A small helical binder faces a mixed chemical problem on the C-terminal domain of bacterial peptidoglycan beta-N-acetylmuramidase NamZ. Aromatic and aliphatic side chains lie there among charged residues and exposed backbone, so covering the greasy surface risks stranding polar groups without a partner.

The target sequence: MGSIYWYASTCYFEGTALSEGRGTEKPFQIFGHPDLPKNMYAFTPISRDGAKEPKLKDKLCYGWNISGDEAAIVQSIEEKGIQLDWLVEAYKLFPNKEQFFLKPKSGKPTDYFFNKLAGNDDLRQQLMAGKTATEIKANWQPDLQAFKKIRKKYLLYPDFE

The starting binder, a 63-residue miniprotein: SSEEELIEQLLEYMDEKGDFSEEKVEEAIRIFRFMLKYSAINNGSNPFLFERYMEFLPDYVRQ

Structure prediction before any mutation:
Amino acid sequence: MGSIYWYASTCYFEGTALSEGRGTEKPFQIFGHPDLPKNMYAFTPISRDGAKEPKLKDKLCYGWNISGDEAAIVQSIEEKGIQLDWLVEAYKLFPNKEQFFLKPKSGKPTDYFFNKLAGNDDLRQQLMAGKTATEIKANWQPDLQAFKKIRKKYLLYPDFE
Amino acid sequence: SSEEELIEQLLEYMDEKGDFSEEKVEEAIRIFRFMLKYSAINNGSNPFLFERYMEFLPDYVRQ
């Protein structure tokens, strides 16, 4: 089951027009869109347990399948860390770039779902600027203070049980 | 340590979600440590992703 190991690298697709693979056997390991090149991996998201109304339900999509042996996936992540190459390539291949990121109703950059997944607006801006995965990862820094505030909130609201 | 505090939160959440065997709890902890080490959510860099991992782990190890 490689989905949990790939999630940190592929969760960002949930904030884009692409299917992130919910409605398939391998969410977050299969991702794509109808408007990507037709010679790519083909799949169709469908309603199923855990994903009754998946993004792009019943639409033929083209993209990637990075599933495989779990030990090999773990080893790849140990060697390379988070892998953003698919996200960078998807942005480059997507024909209508204005529609790549799912737009918030508010119009505020902090309200992009993509930005919640990234924890900042920098990743979205770097993709639009044409940065490579290596360039993007070189600028990453943890936001430890934001997490401490969230963790404190959870500890202050105990379970009713 | 912030890792230990996050693991405590995971354990509390797993208790809420069911009666997991010691083996399954140990598996969840191993996976969680892996994710902290190799993800952008390391030590609280992204609280939204932390919540998503919290959602995934009980169901993953329950299988």

All structures and outcomes here were computed, and experiments might show different effects on binding. Each trial added mutations to the parent, meaning the best design up to that point.

The first trial, F34L/Q63I, ranked worse than the starting design. The binder's Phe34, on helix 2, had packed against target Tyr5, Val74, Ile77 and Glu78, while its terminal Gln63 had no steady contact. A smaller leucine may have underfilled that patch, but the variant had no reliable pose to check.

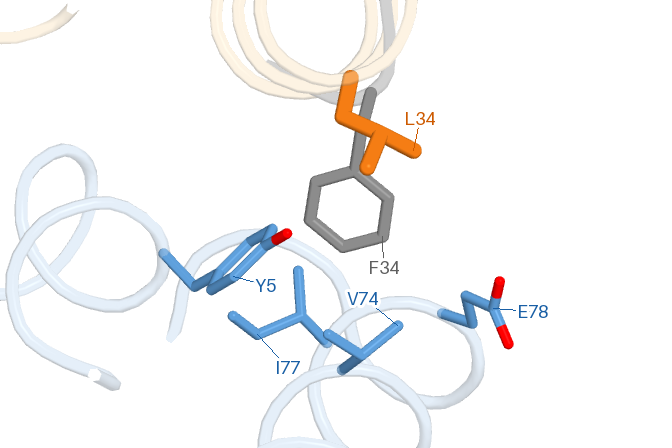
F34L overlaid on the parent's pose near target Tyr5, Val74, Ile77 and Glu78, with the old side chain gray, the new one orange and target residues blue. These views use one predicted model apiece and draw its polar contacts as dashes; the text follows the consensus of the predictions, so the two can differ.

Predicted binding was far weaker with F34Y/S39W/S45I/L57F. All four side chains grew, including at binder Ser39, which had just grazed target Ala8 and Ile82, and Leu57, which had rested on target Ile4. Crowding was plausible, though again the pose was too uncertain to tell.

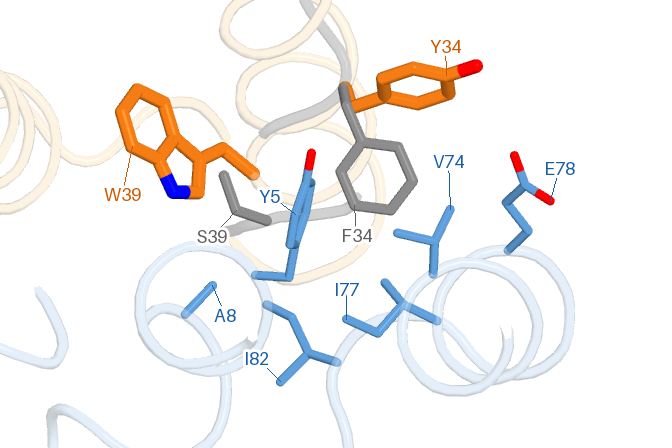
F34Y and S39W overlaid on the parent's pose, with target Tyr5, Ala8, Ile77 and Ile82.

E16Y/F50L left the ranking about where it was. Binder position 16, on helix 1, made no lasting contact in either form. On helix 3, Leu50 kept the phenylalanine's contact with target Phe147 and added Ile150, suggesting that a ring was unnecessary there.

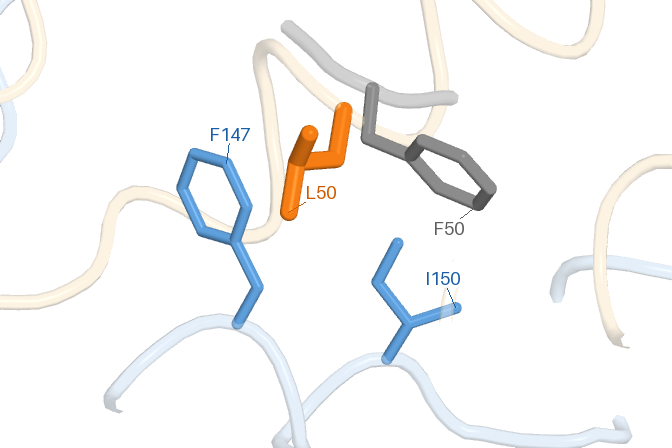
F50L beside target Phe147 and Ile150.

F50L/R52K/Y53F/F56I also ranked level with the parent. The pose shifted, and binder Leu50 lost steady contact. Lys52 gave up the arginine's salt bridge to target Glu14 and approached the like-charged Arg22, while Phe53 lacked the hydroxyl for a hydrogen bond to the target's Ala8 backbone. Binder Ile56 still covered target Ile4 and Tyr7, and new packing of binder Met35 on target Ala8 may have offset some losses.

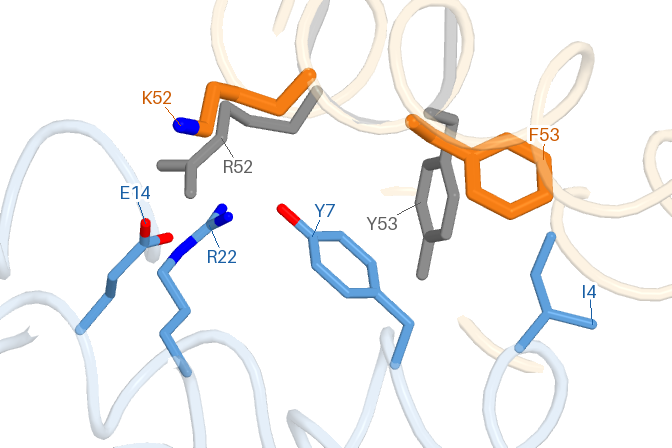
R52K and Y53F, with the old binder overlaid on the new pose, near target Ile4, Tyr7, Glu14 and Arg22.

I31G/N42D/G44Q/F50I ranked far better and became the parent. Binder position 42, previously without a steady partner, now packed on target Ile82 and hydrogen-bonded to its backbone. In the adjoining loop, Gln44 reached the same isoleucine and hydrogen-bonded to target Tyr12, where glycine had offered no side chain. Meanwhile, binder Gly31 surrendered most of the isoleucine's packing on target Ile4 and Tyr5, and Ile50 left Phe147. Trimming those side chains may have let the binder settle into its shifted pose, but no single mutation could claim the gain.

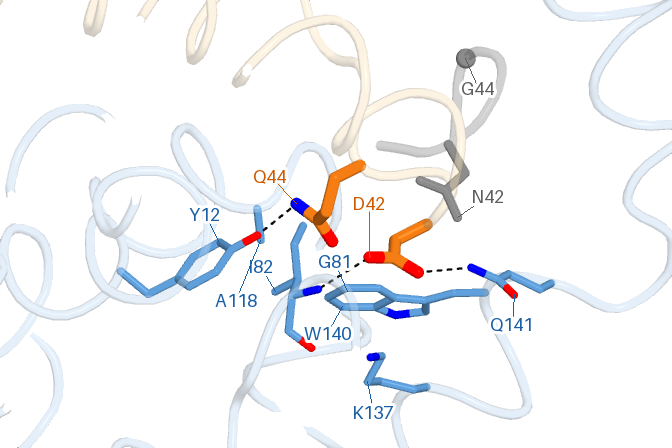
N42D and G44Q among target Tyr12, Ile82, Lys137 and Trp140.

S2N/D42S made no appreciable difference to predicted binding. Binder position 2 stayed clear of the target, and Ser42 lost the aspartate's hydrogen bond and packing at target Ile82. Those contacts alone therefore seemed unlikely to explain the previous gain.

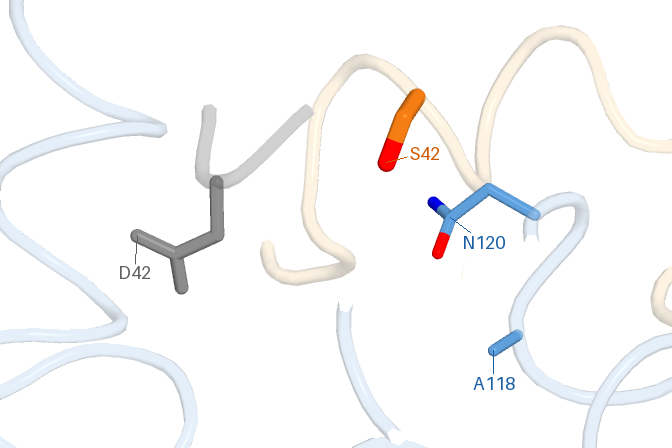
D42S, with the old binder overlaid on the new pose, near target Ala118 and Asn120.

With Y38V/Y53M, predicted binding was stronger, and both mutations were carried forward. On helix 2, the compact Val38 kept the tyrosine's contact with target Ile77 and traded Glu78 for Ala8, a natural partner for a small nonpolar group. Binder Met53 stayed on target Tyr7 but lost a hydrogen bond to the Ile4 backbone. Removing the rings may have allowed a closer fit, since binder Met35 gained target Ile4 and Tyr7, and binder Lys37 paired with target Glu78.

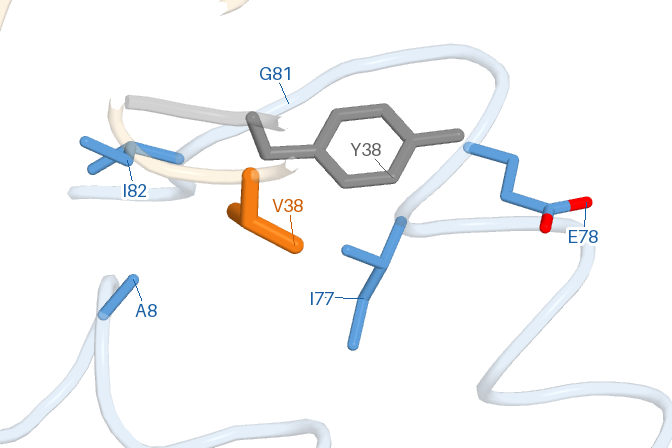
Y38V near target Ala8, Ile77, Glu78 and Ile82.

E27Q/N46L/F48M/Y60F ranked far worse. Binder Gln27 still touched target Met1, but the other positions all lost something as the pose moved. Leu46 could not replace the asparagine's hydrogen bond to the target's Leu117 backbone. Met48 only brushed target Lys116, where phenylalanine had also covered Phe113 and Leu117, and Phe60 lost the tyrosine's hydrogen bond to the target's Met1 backbone.

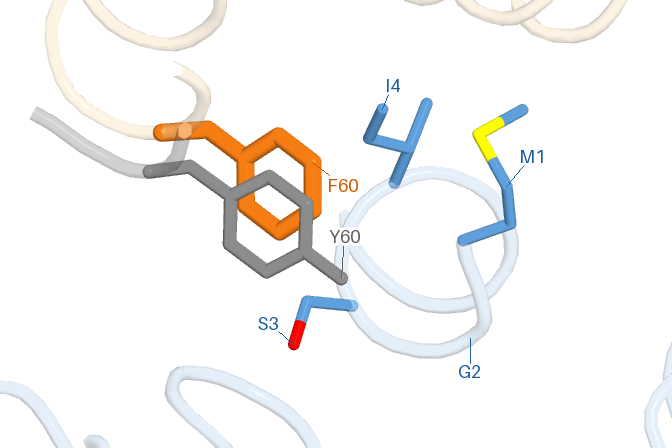
Y60F beside target Met1, Gly2, Ser3 and Ile4.

Q44I/Y60F weakened predicted binding. Binder Ile44 packed on target Ile82 and Trp140, just as glutamine did in this parent. Phe60 stayed on target Ser3 and Ile4 but again let go of Met1, making the missing hydroxyl the more visible suspect, though losing the amide at 44 could also have mattered.

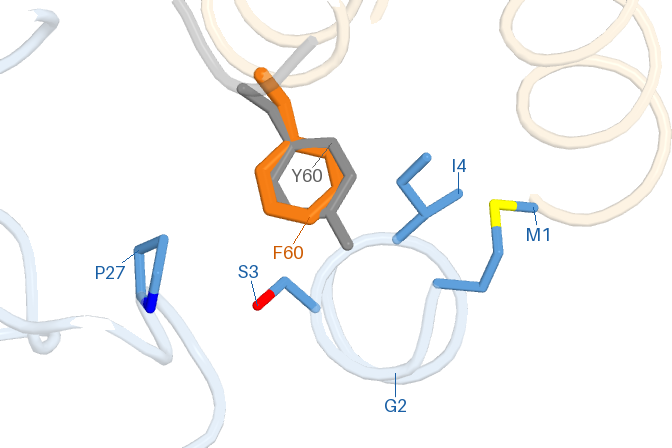
Y60F near target Met1, Ser3, Ile4 and Pro27.

The F48W/F56I variant ranked below the parent. Binder Trp48 kept the phenylalanine's partners, whereas Ile56 held target Tyr7 and gained Ile4 but lost Ser3, Pro27 and Phe28. F56I had appeared in a neutral trial earlier, before the ring reached Pro27 and Phe28, so its cost may have depended on the pose. The bulk of Trp48 was another possible cause.

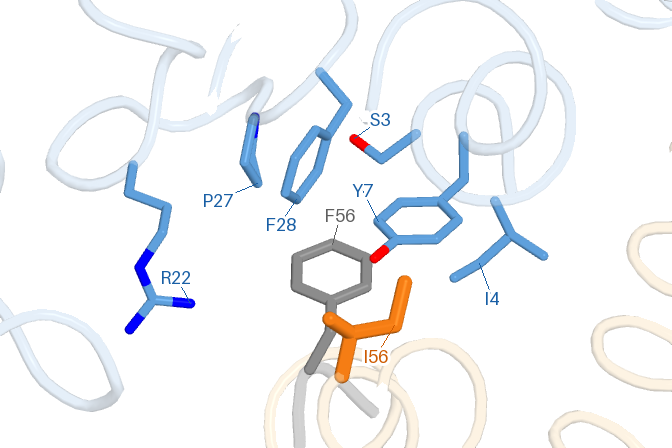
F56I among target Ile4, Tyr7, Pro27 and Phe28.

D42N/M53Y ranked about the same as the parent. Binder Asn42 preserved the hydrogen bond to the target's Ile82 backbone without the salt bridge to Lys137 that aspartate made in this parent. Tyr53 recovered its bond to the target's Ile4 backbone, while binder Met35 lost Ile4 and Tyr7. Both positions seemed tolerant, hinting that Val38 had mattered more than Met53 in their joint gain.

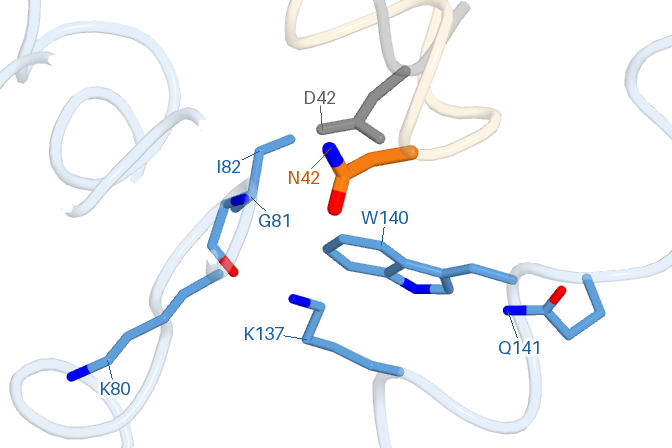
D42N beside target Gly81, Ile82, Lys137 and Trp140.

Q44H/L57F made predicted binding much weaker. The direct contacts did not explain it: binder His44 kept target Ile82 and Trp140 and added a hydrogen bond to Tyr12, and Phe57 remained on target Ile4. The new rings may have disturbed helix 2, where Met35 lost target Ile4 and Tyr7 and Val38 lost Ala8.

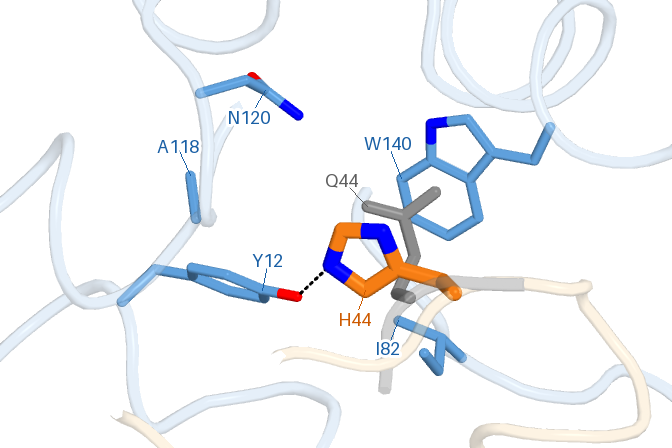
Q44H, with the old binder overlaid on the new pose, near target Tyr12, Ile82 and Trp140.

Q44W/D59Y also ranked far below the parent. Binder Trp44, perhaps too large for the space, lost hold of target Ile82 and Trp140, and nearby Asp42 stopped packing on Ile82. On helix 3, Tyr59 lay against target Asp49 and Gly50 but had no charge to sustain the aspartate's salt bridge with Arg22.

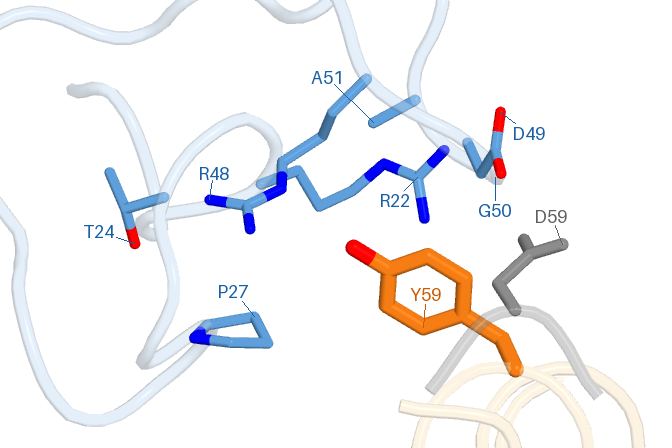
D59Y near target Arg22, Asp49 and Gly50.

Predicted binding was far weaker for V38L/N46V/M53Y/Y60F. In a shifted pose, binder Leu38 spread to target Gly81, Ile82 and Phe147, Tyr53 added Ile4, and Phe60 reached Tyr7, Pro27 and Phe28. However, binder positions 46 and 60 lost their hydrogen bonds to the target's Leu117 and Met1 backbone. The extra nonpolar contact apparently could not make up for those losses or for the displacement.

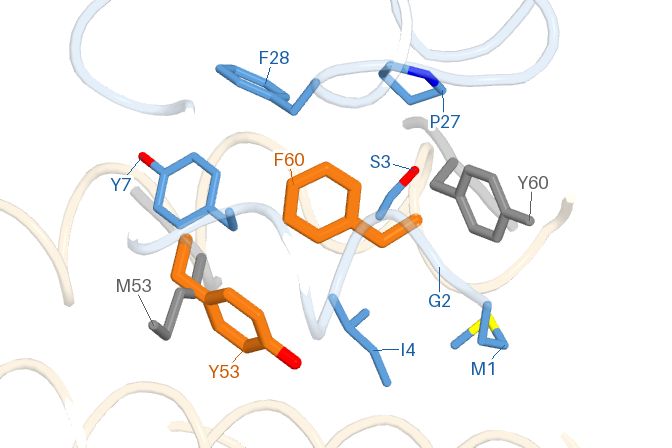
Y60F and M53Y with target Met1, Ile4, Tyr7, Pro27 and Phe28.

S39A/F48R ranked much worse. Binder Ala39 gave up only glancing contacts with target Ala8 and Ile82. Arg48 kept target Lys116 but lost Phe113 and Leu117, so the likelier problem was swapping a hydrophobic ring for a positive charge on a greasy patch beside a lysine.

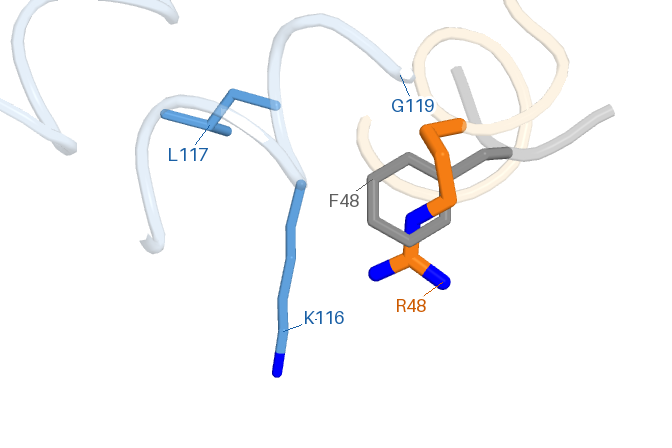
F48R, with the old binder overlaid on the new pose, near target Lys116, Leu117 and Gly119.

K37R/I41R ranked better and became the parent. Binder Ile41 had scarcely reached target Gly81, but Arg41 hydrogen-bonded to the backbone of target Ile77, Glu78 and Glu79. Carbonyls left exposed at the end of a helix suit arginine's positive, donor-rich tip. That probably drove the gain, since binder Arg37 lost the lysine's salt bridge to target Glu78 and found no steady replacement.

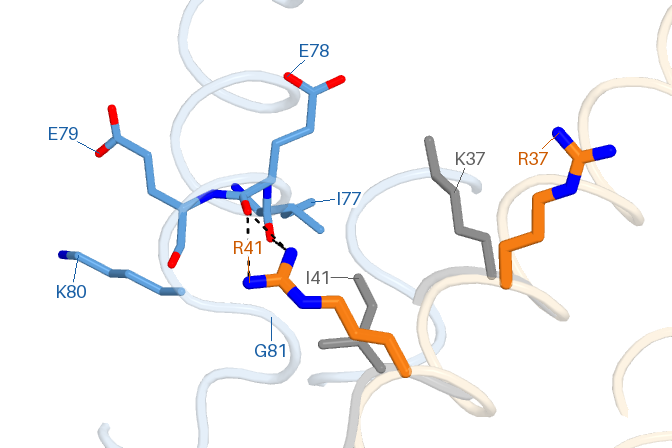
I41R and K37R beside target Ile77, Glu78, Glu79 and Gly81.

F56W/Y60F gave weaker predicted binding. Binder Trp56 gained a hydrogen bond to target Tyr7 and contact with Arg22 but left Pro27, and binder Asp59 lost its salt bridge to Arg22. Phe60 spread onto target Tyr7, Pro27 and Phe28, once more at the expense of the Met1 hydrogen bond. Either mutation could have caused the decline.

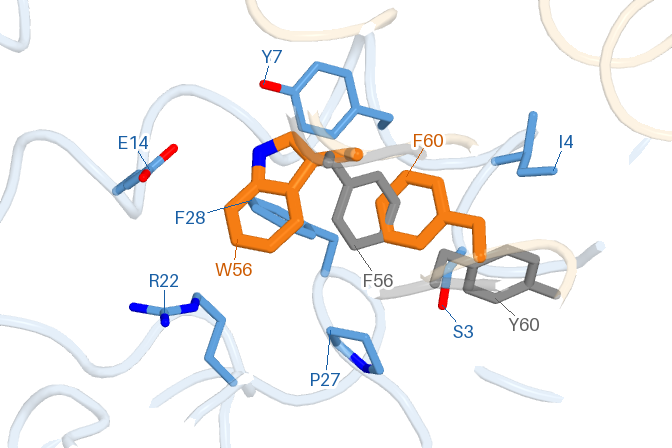
Y60F and F56W among target Ile4, Tyr7, Arg22, Pro27 and Phe28.

The best design overall was therefore the one that added K37R/I41R to I31G/N42D/G44Q/F50I and Y38V/Y53M. It ranked far better than the start, and its predicted interface was confident.

Its sequence: SSEEELIEQLLEYMDEKGDFSEEKVEEAIRGFRFMLRVSARDNQSNPFLIERMMEFLPDYVRQ

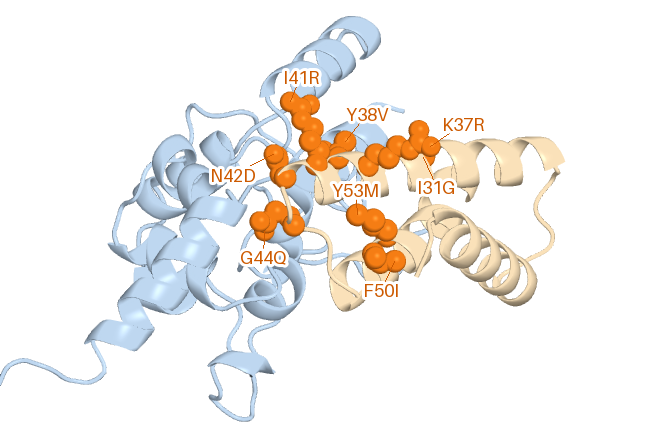
The final complex, with the target pale blue, the binder pale orange and side chains that differ from the start as orange spheres.

For this target, the predictions favored well-sized nonpolar side chains flanked by polar groups that reached its backbone. On binder helix 2, that meant Phe34 against target Tyr5 and Ile77, Met35 against Ile4 and Tyr7, and a small Val38 against Ala8 and Ile77. On helix 3, it meant Phe48 on the target's Phe113, Lys116 and Leu117 patch, and Phe56 on Tyr7, Pro27 and Phe28.

The favored backbone partners were binder Arg41 for target Ile77 through Glu79, Asn46 for Leu117, and Tyr60 for Met1. Binder Gln44 suited the space by target Ile82 and Trp140, and Asp59 complemented target Arg22. Binder positions 42, 50 and 53 appeared more forgiving, as did position 52 in the early pose, although the final Arg52 paired with target Glu14.

Because mutations always came in groups, the warnings rested on patterns. Predicted binding fell in every variant that removed the Tyr60 hydroxyl, made Asn46 nonpolar, replaced Phe34, Gln44 or Phe48, or enlarged Leu57 to phenylalanine. The predictions favored keeping those binder residues over adding bulk for the sake of more hydrophobic contact.